The target is the acyl carrier protein of an uncultured Mailhella sp.

Target sequence: MNKEKQVYSLLSDILGKDAEYLKSHASETGLWDSLKRIELVFALEEQFEVTFSPAQIAELKTVQNILDIVGKA

Starting minibinder sequence: SLLELLRRVLRLLVRIRRIVAEDGERVPDDEIEELRNAVEELIEEFERALEASHEDDEDDDRKRIIFNFLQEEYNKLMREVEEKNRRLSQ

Here is the predicted structure of the unmutated complex.
């Protein structure tokens, strides 16, 4: 399974929205609040073996932000 | 450790927020106390970690960002819990 598909599966599990909804809203903010943001940070770091920087956590607002971080790992 | 406490506080916040979202259900007092105790322990451990730090470490900054988000969410959630439990105790 490629990284992009894995990201959408993880986001769907945590956010309770289907992958197609998330794909069509990949550049939108407001899909999660601060608590969900931290949930996502921990889950993404564990699954993709990455460490988010302080700046990345503070600005983690869109699905595209996640894809850019995980894609470069 | 500080990271383990952050994860524990996160788990408790998520759990209690789910209870708050359920119609007609009080948040049990033992859940509230468990969260409160975990947050107090986290604050103490965070203060100890800051006193031991000799220079800015990106990992310490990362934990500080996470802590600030969790503390903000804790304060918001506790207000919601108090309002809900008050309403349901009438």
């Amino acid at each position: 399974m490629n990284k992009e598909k894995q990201v959408y599966s993880l986001l769907s599990d945590i956010l309770g929205k289907d992958a197609e909804y998330l794909k069509s809203h990949a550049s939108e903010t407001g899909l999660w609040d601060s608590l969900k943001r931290i949930e996502l940070v921990f889950a993404l770091e564990e699954q993709f073996e990455v460490t988010f920087s302080p700046a990345q956590i503070a600005e983690l607002k869109t699905v595209q932000n996640i894809l850019d971080i995980v894609g470069k790992a | 450790s500080l990271l383990e406490l952050l994860r524990r506080v996160l788990r408790l916040l998520v759990r209690i927020r789910r209870i708050v979202a359920e119609d007609g259900e009080r948040v049990p007092d033992d859940e509230i106390e468990e969260l409160r105790n975990a947050v107090e322990e986290l604050i103490e451990e965070f203060e100890r970690a800051l006193e031991a730090s000799h220079e800015d470490d990106e990992d310490d900054d990362r934990k500080r960002i996470i802590f600030n988000f969790l503390q903000e969410e804790y304060n918001k959630l506790m207000r919601e819990v108090e309002e809900k439990n008050r309403r349901l105790s009438q």

All structures and binding outcomes described here are computed predictions, not measurements.

## Design 1: position 65

Following I65→V in the binder's third helix, the complex is predicted to be more stable. Valine rests against target P54 and I57 just as isoleucine does, so the contacts do not explain the gain, though the smaller side chain may fit more easily. This design becomes the running best.

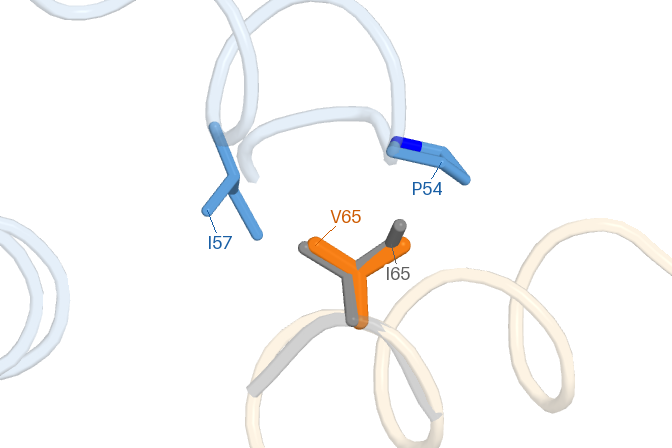
The I65→V swap beside target P54 and I57, with the old side chain gray, the new one orange and target residues blue. The close-ups each come from a single predicted structure, whose polar contacts are dashed; only those that persist from model to model count as bonds in the text.

## Design 2: position 69

With F69→S in helix 3, the binder's modelled hold is essentially unchanged. The ring spans target S34, R37, I38, I57 and A58, whereas serine reaches only I38. A new hydrogen bond from binder E73 to target S34 may offset the loss. The running best keeps F69.

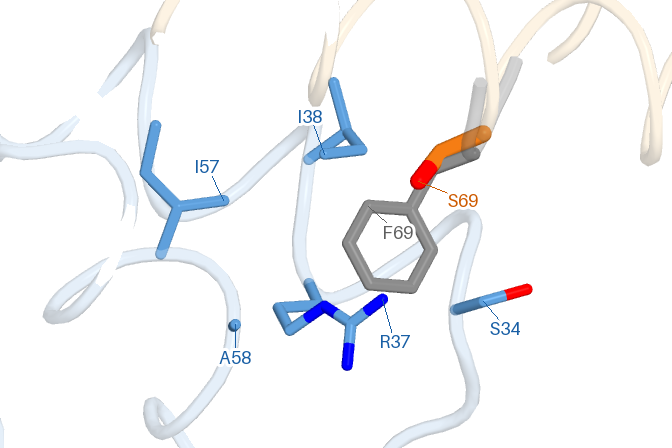
F69→S with target S34, R37, I38, I57 and A58.

## Design 3: positions 6 and 7

The predicted effect of L6→F and R7→M, both in helix 1, is strongly detrimental. Both new side chains lie against target F42, which binder R7 already touches and L6 only grazes. Elsewhere, binder V14 loses target E39 and binder L70 loses target I38, suggesting that crowding at F42 shifts the interface. Neither swap is kept.

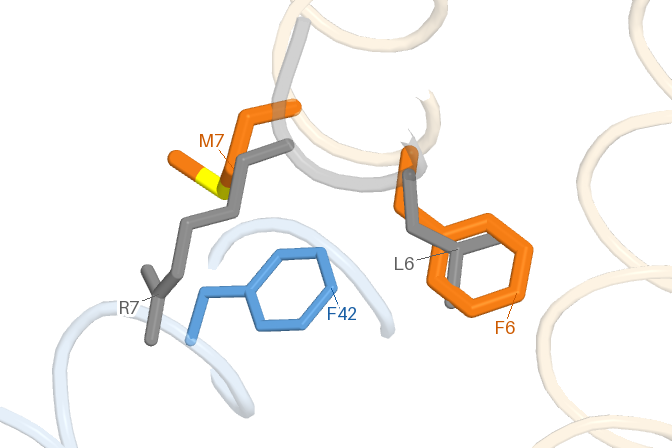
L6→F and R7→M beside target F42.

## Design 4: positions 3 and 70

Following L3→M and L70→E, the modelled complex is less stable. Methionine preserves the helix 1 contact with target F42, but glutamate in helix 3 only skims target I38 and F42, where leucine sits against I38. A charge beside this nonpolar patch is a plausible cost, though the swaps are not separated. Both are dropped.

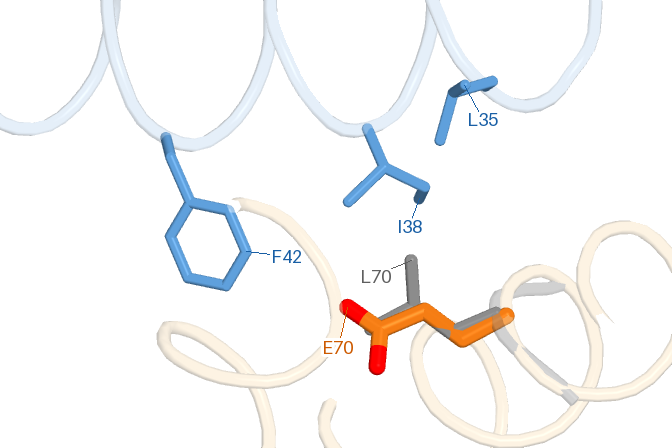
L70→E near target L35, I38 and F42.

## Design 5: positions 66 and 69

With I66→F and F69→N in helix 3, the predicted hold loosens greatly, and no reliable bound arrangement emerges. In the running best, which stands, binder I66 nestles among target I38, F42 and I57. Since position 69 tolerates serine, an oversized ring at 66 is the likelier cause, but asparagine may contribute.

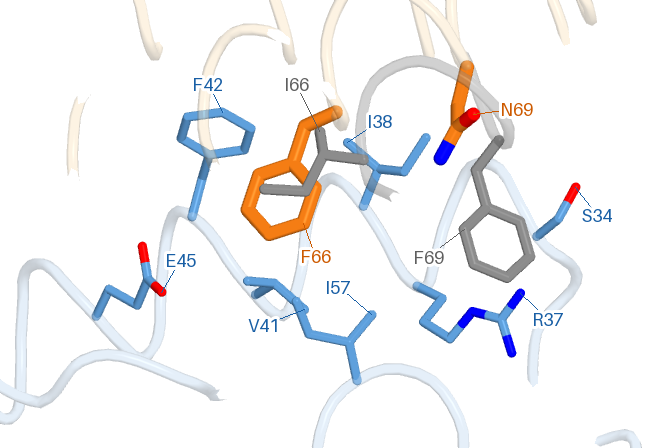
I66→F and F69→N with target residues including R37, I38, F42 and I57.

## Design 6: positions 10 and 69

The computed effect of L10→F and F69→L is severely unfavorable, leaving the binder's placement uncertain. Binder L10 projects from helix 1 between target L35, I38, E39 and F42, where a rigid ring may not fit. Its share cannot be separated from that of the swap at 69, and both are discarded.

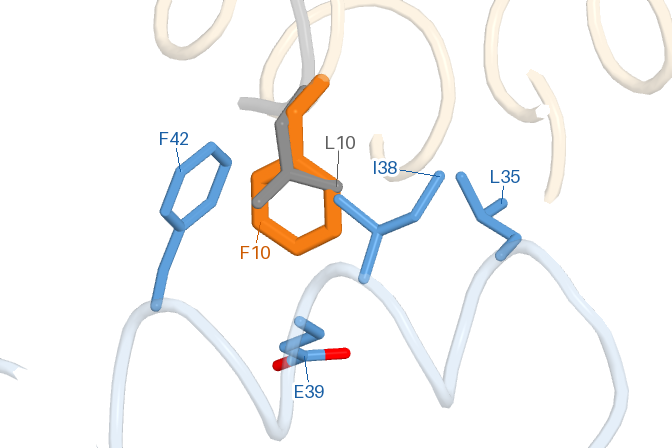
L10→F among target L35, I38, E39 and F42.

## Design 7: positions 7 and 10

Following R7→S and L10→I, the complex is predicted to be far less stable, with no dependable structure to inspect. Both original binder residues touch target F42. Serine's short reach and isoleucine's branch near the backbone could each spoil that fit. The running best stands.

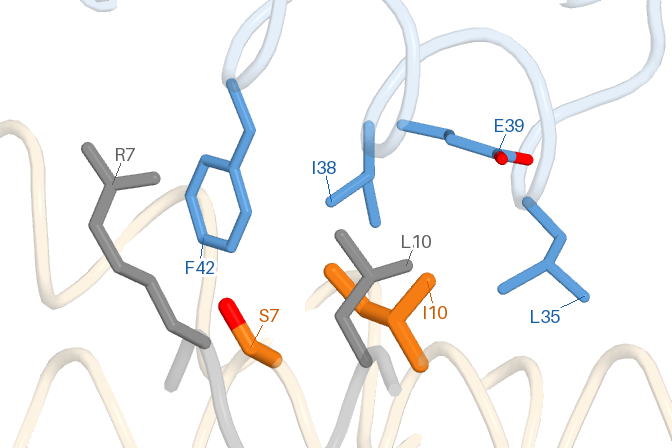
R7→S and L10→I with target L35, I38, E39 and F42.

## Design 8: position 7

With R7→W alone, the modelled hold loosens sharply, and the binder finds no convincing placement. Arginine's long, flexible side chain lies against target F42. Tryptophan might seem a natural partner for that ring, but it is perhaps too broad and rigid for the space. Binder R7 stays.

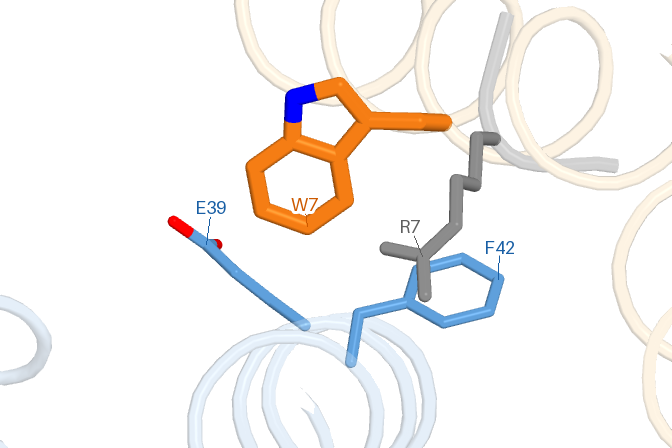
R7→W beside target E39 and F42.

## Design 9: position 14

The effect of V14→N in helix 1 on predicted binding is detrimental. Valine leans on target L35 and E39, while asparagine hydrogen-bonds to E39 and gives up L35. The bond probably fails to repay the lost nonpolar contact and the cost of stripping water from the amide. The swap is dropped.

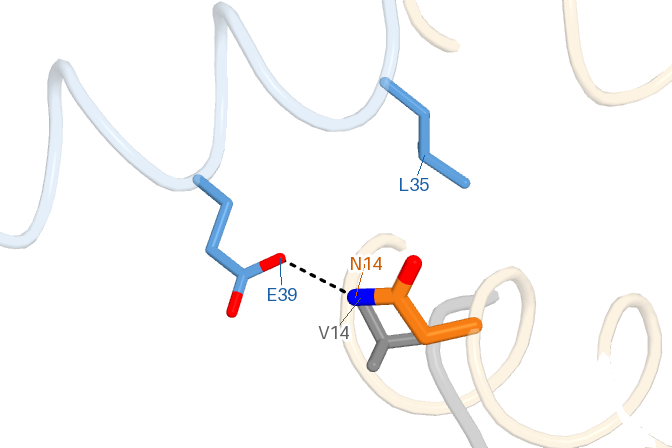
V14→N beside target L35 and E39.

## Design 10: positions 14 and 62

Following V14→N and R62→I, the computed complex is much less stable, and its geometry is unresolved. Binder R62, in helix 3, forms a salt bridge with target E45, hydrogen-bonds to the F52 backbone and touches T51, P54 and I57. Isoleucine can make neither polar link, which may explain why the decline exceeds that of V14→N alone. Neither swap is kept.

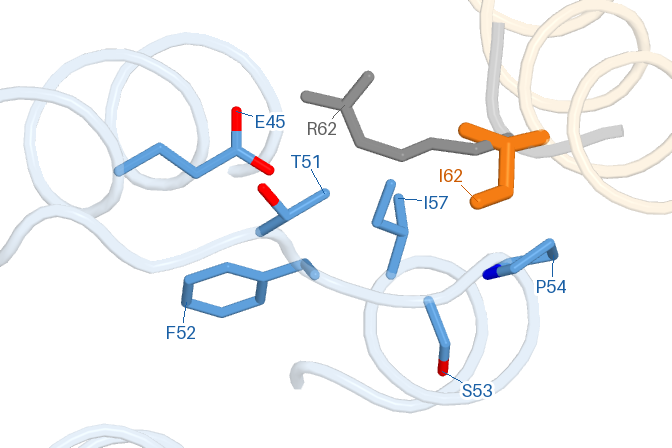
R62→I, with the variant laid onto the earlier design's pose, near target E45, T51, F52, S53, P54 and I57.

## Design 11: position 3

With L3→F near the start of helix 1, the predicted hold loosens. Either side chain meets target F42, so the contacts offer no clear reason, and pairing two aromatic rings brings no evident benefit. The running best keeps leucine.

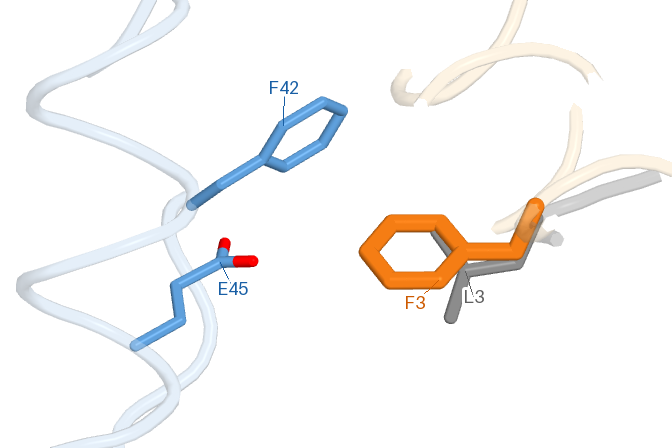
L3→F near target F42 and E45.

## Design 12: position 14

The effect of V14→L on modelled binding is favorable. Leucine keeps valine's partners, target L35 and E39. Unlike asparagine it remains nonpolar, and it may improve on valine through longer reach or a stronger preference for helices. This design becomes the running best.

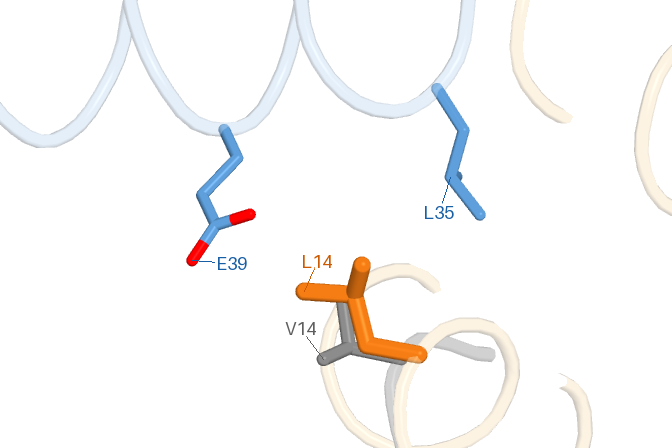
V14→L beside target L35 and E39.

## Design 13: position 10

Following L10→R, the complex is predicted to be far less stable. Arginine gains a salt bridge with target E39 and still touches I38, but abandons L35 and F42. Binder L14, L70 and E73 also lose contacts. The ion pair seems a poor trade for leucine's nonpolar fit, and the swap is rejected.

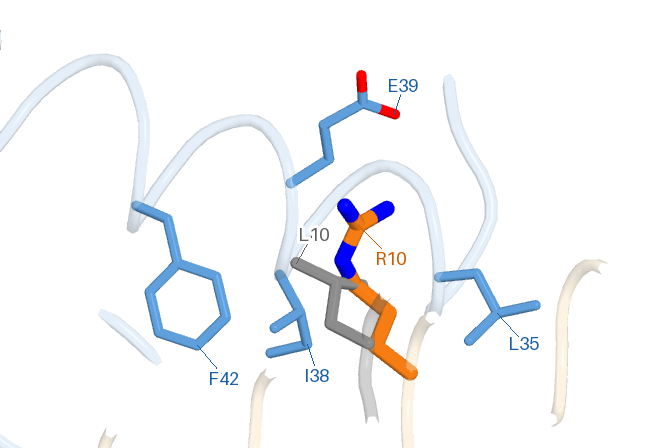
L10→R among target L35, I38, E39 and F42.

## Design 14: position 47

With E47→A in helix 2, the binder's computed hold loosens. Neither side chain has a lasting contact with the target, so the interface does not explain the result. An effect on the binder's own fold or charge is possible. E47 is retained.

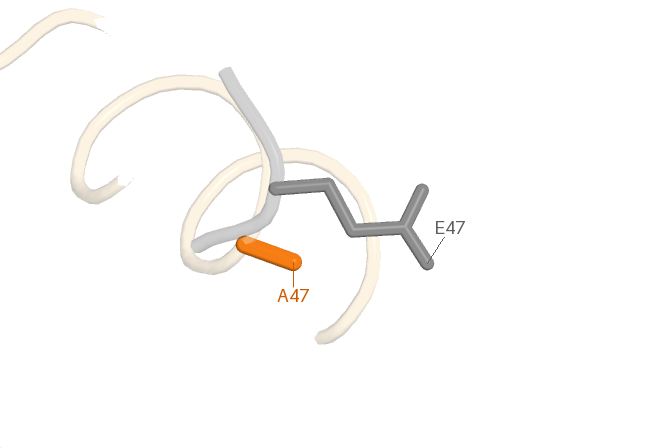
E47→A, with the old binder laid onto the new pose and no target residue close enough to draw.

## Design 15: positions 61 and 62

The predicted effect of D61→L and R62→I in helix 3 is strongly detrimental. Both positions still touch target P54, but arginine's links to target E45, T51, F52 and I57 vanish. Binder E58 also leaves target P54, and binder V65 and I66 leave target I57. This suggests that R62 anchors the helix, although D61→L may share the blame. Both swaps are dropped.

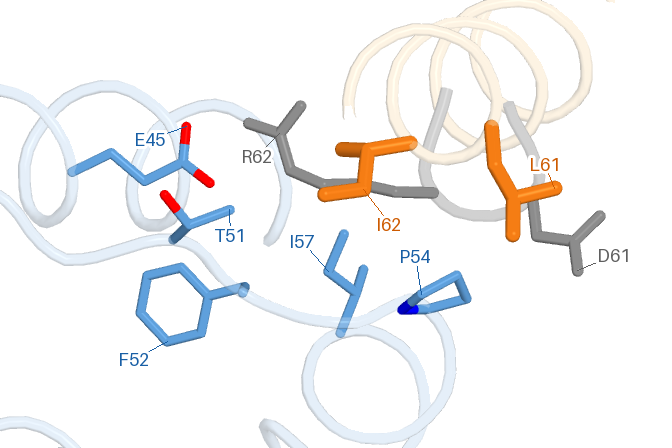
D61→L and R62→I with target E45, T51, F52, P54 and I57.

## Design 16: positions 57 and 73

Following D57→G in a binder loop and E73→A in helix 3, the modelled complex is more stable. Binder E73 touches target S34 and L35 but brings its negative charge close to target D33. Alanine keeps the L35 contact without that repulsion, and binder E72 gains a hydrogen bond to target S34. Position 57 has no steady target contact before or after, so charge relief is the simpler explanation, though glycine may help the loop. Both swaps enter the running best.

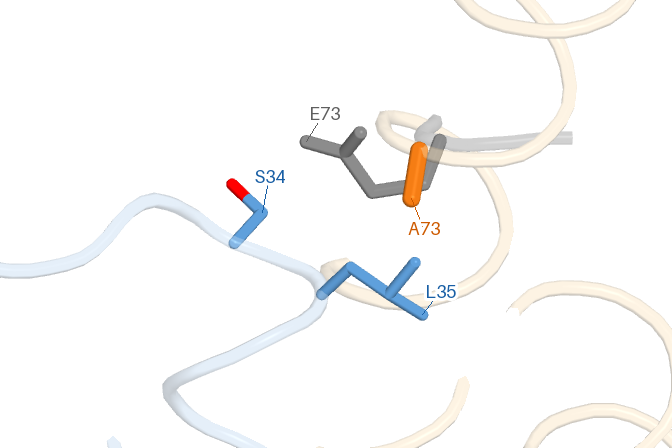
E73→A beside target S34 and L35.

## Design 17: position 61

With D61→S, the predicted hold is about the same. Serine meets target P54 as aspartate does, suggesting that this contact needs no charge. The running best keeps D61.

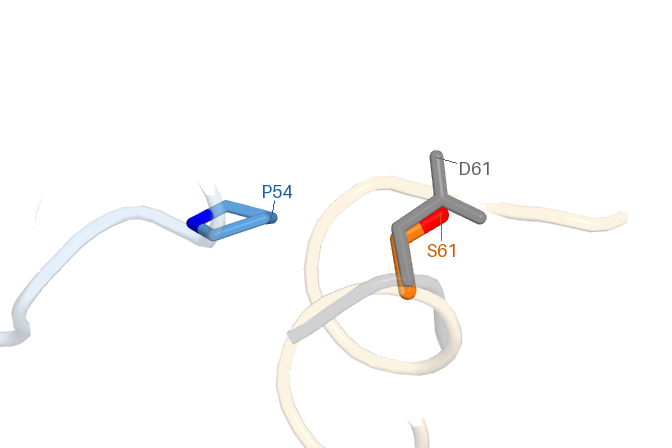
D61→S beside target P54.

## Design 18: position 10

The effect of L10→R on computed binding, now in a binder carrying G57 and A73, is detrimental. Arginine here lies against target E39 and F42, loses L35 and I38, and forms no salt bridge. It again covers only part of leucine's nonpolar site, which probably explains the decline. L10 stays.

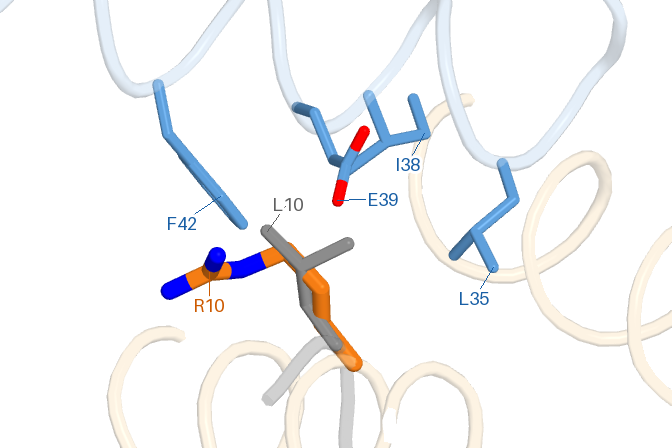
L10→R with target L35, I38, E39 and F42.

## The resulting binder

The overall best is design 16, which carries V14→L, D57→G, I65→V and E73→A. It is predicted to bind far better than the starting design, and its interface is modelled with confidence.

Final sequence: SLLELLRRVLRLLLRIRRIVAEDGERVPDDEIEELRNAVEELIEEFERALEASHEDGEDDDRKRVIFNFLQEAYNKLMREVEEKNRRLSQ

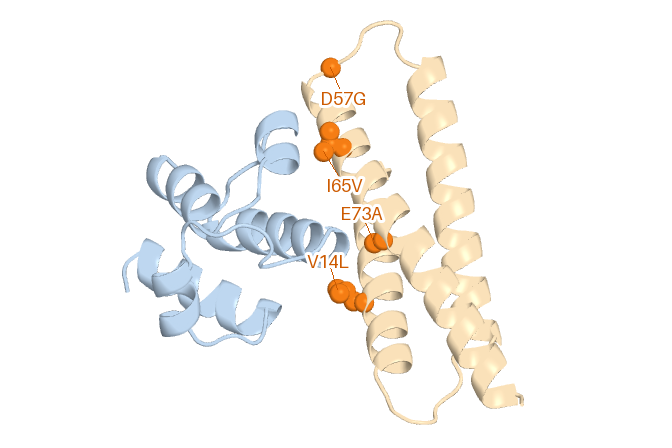
The whole final complex, with the target pale blue, the binder pale orange and side chains that differ from the start as orange spheres.

## What the target wants

The predictions favor two binder helices covering the nonpolar surface of target L35, I38, F42, P54 and I57. On helix 1, they prefer leucine at the central position 10, where arginine fares poorly even with a salt bridge. At 14, leucine beats valine, which beats asparagine. Binder L3 and R7 suit target F42 better than the aromatic replacements tried. Binder R17 pairs with target D33, though its importance is untested.

On helix 3, the predictions favor valine at 65 and arginine at 62, which reaches target E45 and the F52 backbone. They also support aliphatic residues at 66 and 70 and a small, uncharged one at 73, although the evidence for 62, 66, 70 and 73 comes from paired swaps. Binder positions 61 and 69 each tolerate serine.

The designs predicted to bind best avoid extra aromatic bulk around target F42, polar substitutes for the aliphatic residues at the heart of the interface, and a negative charge close to target D33.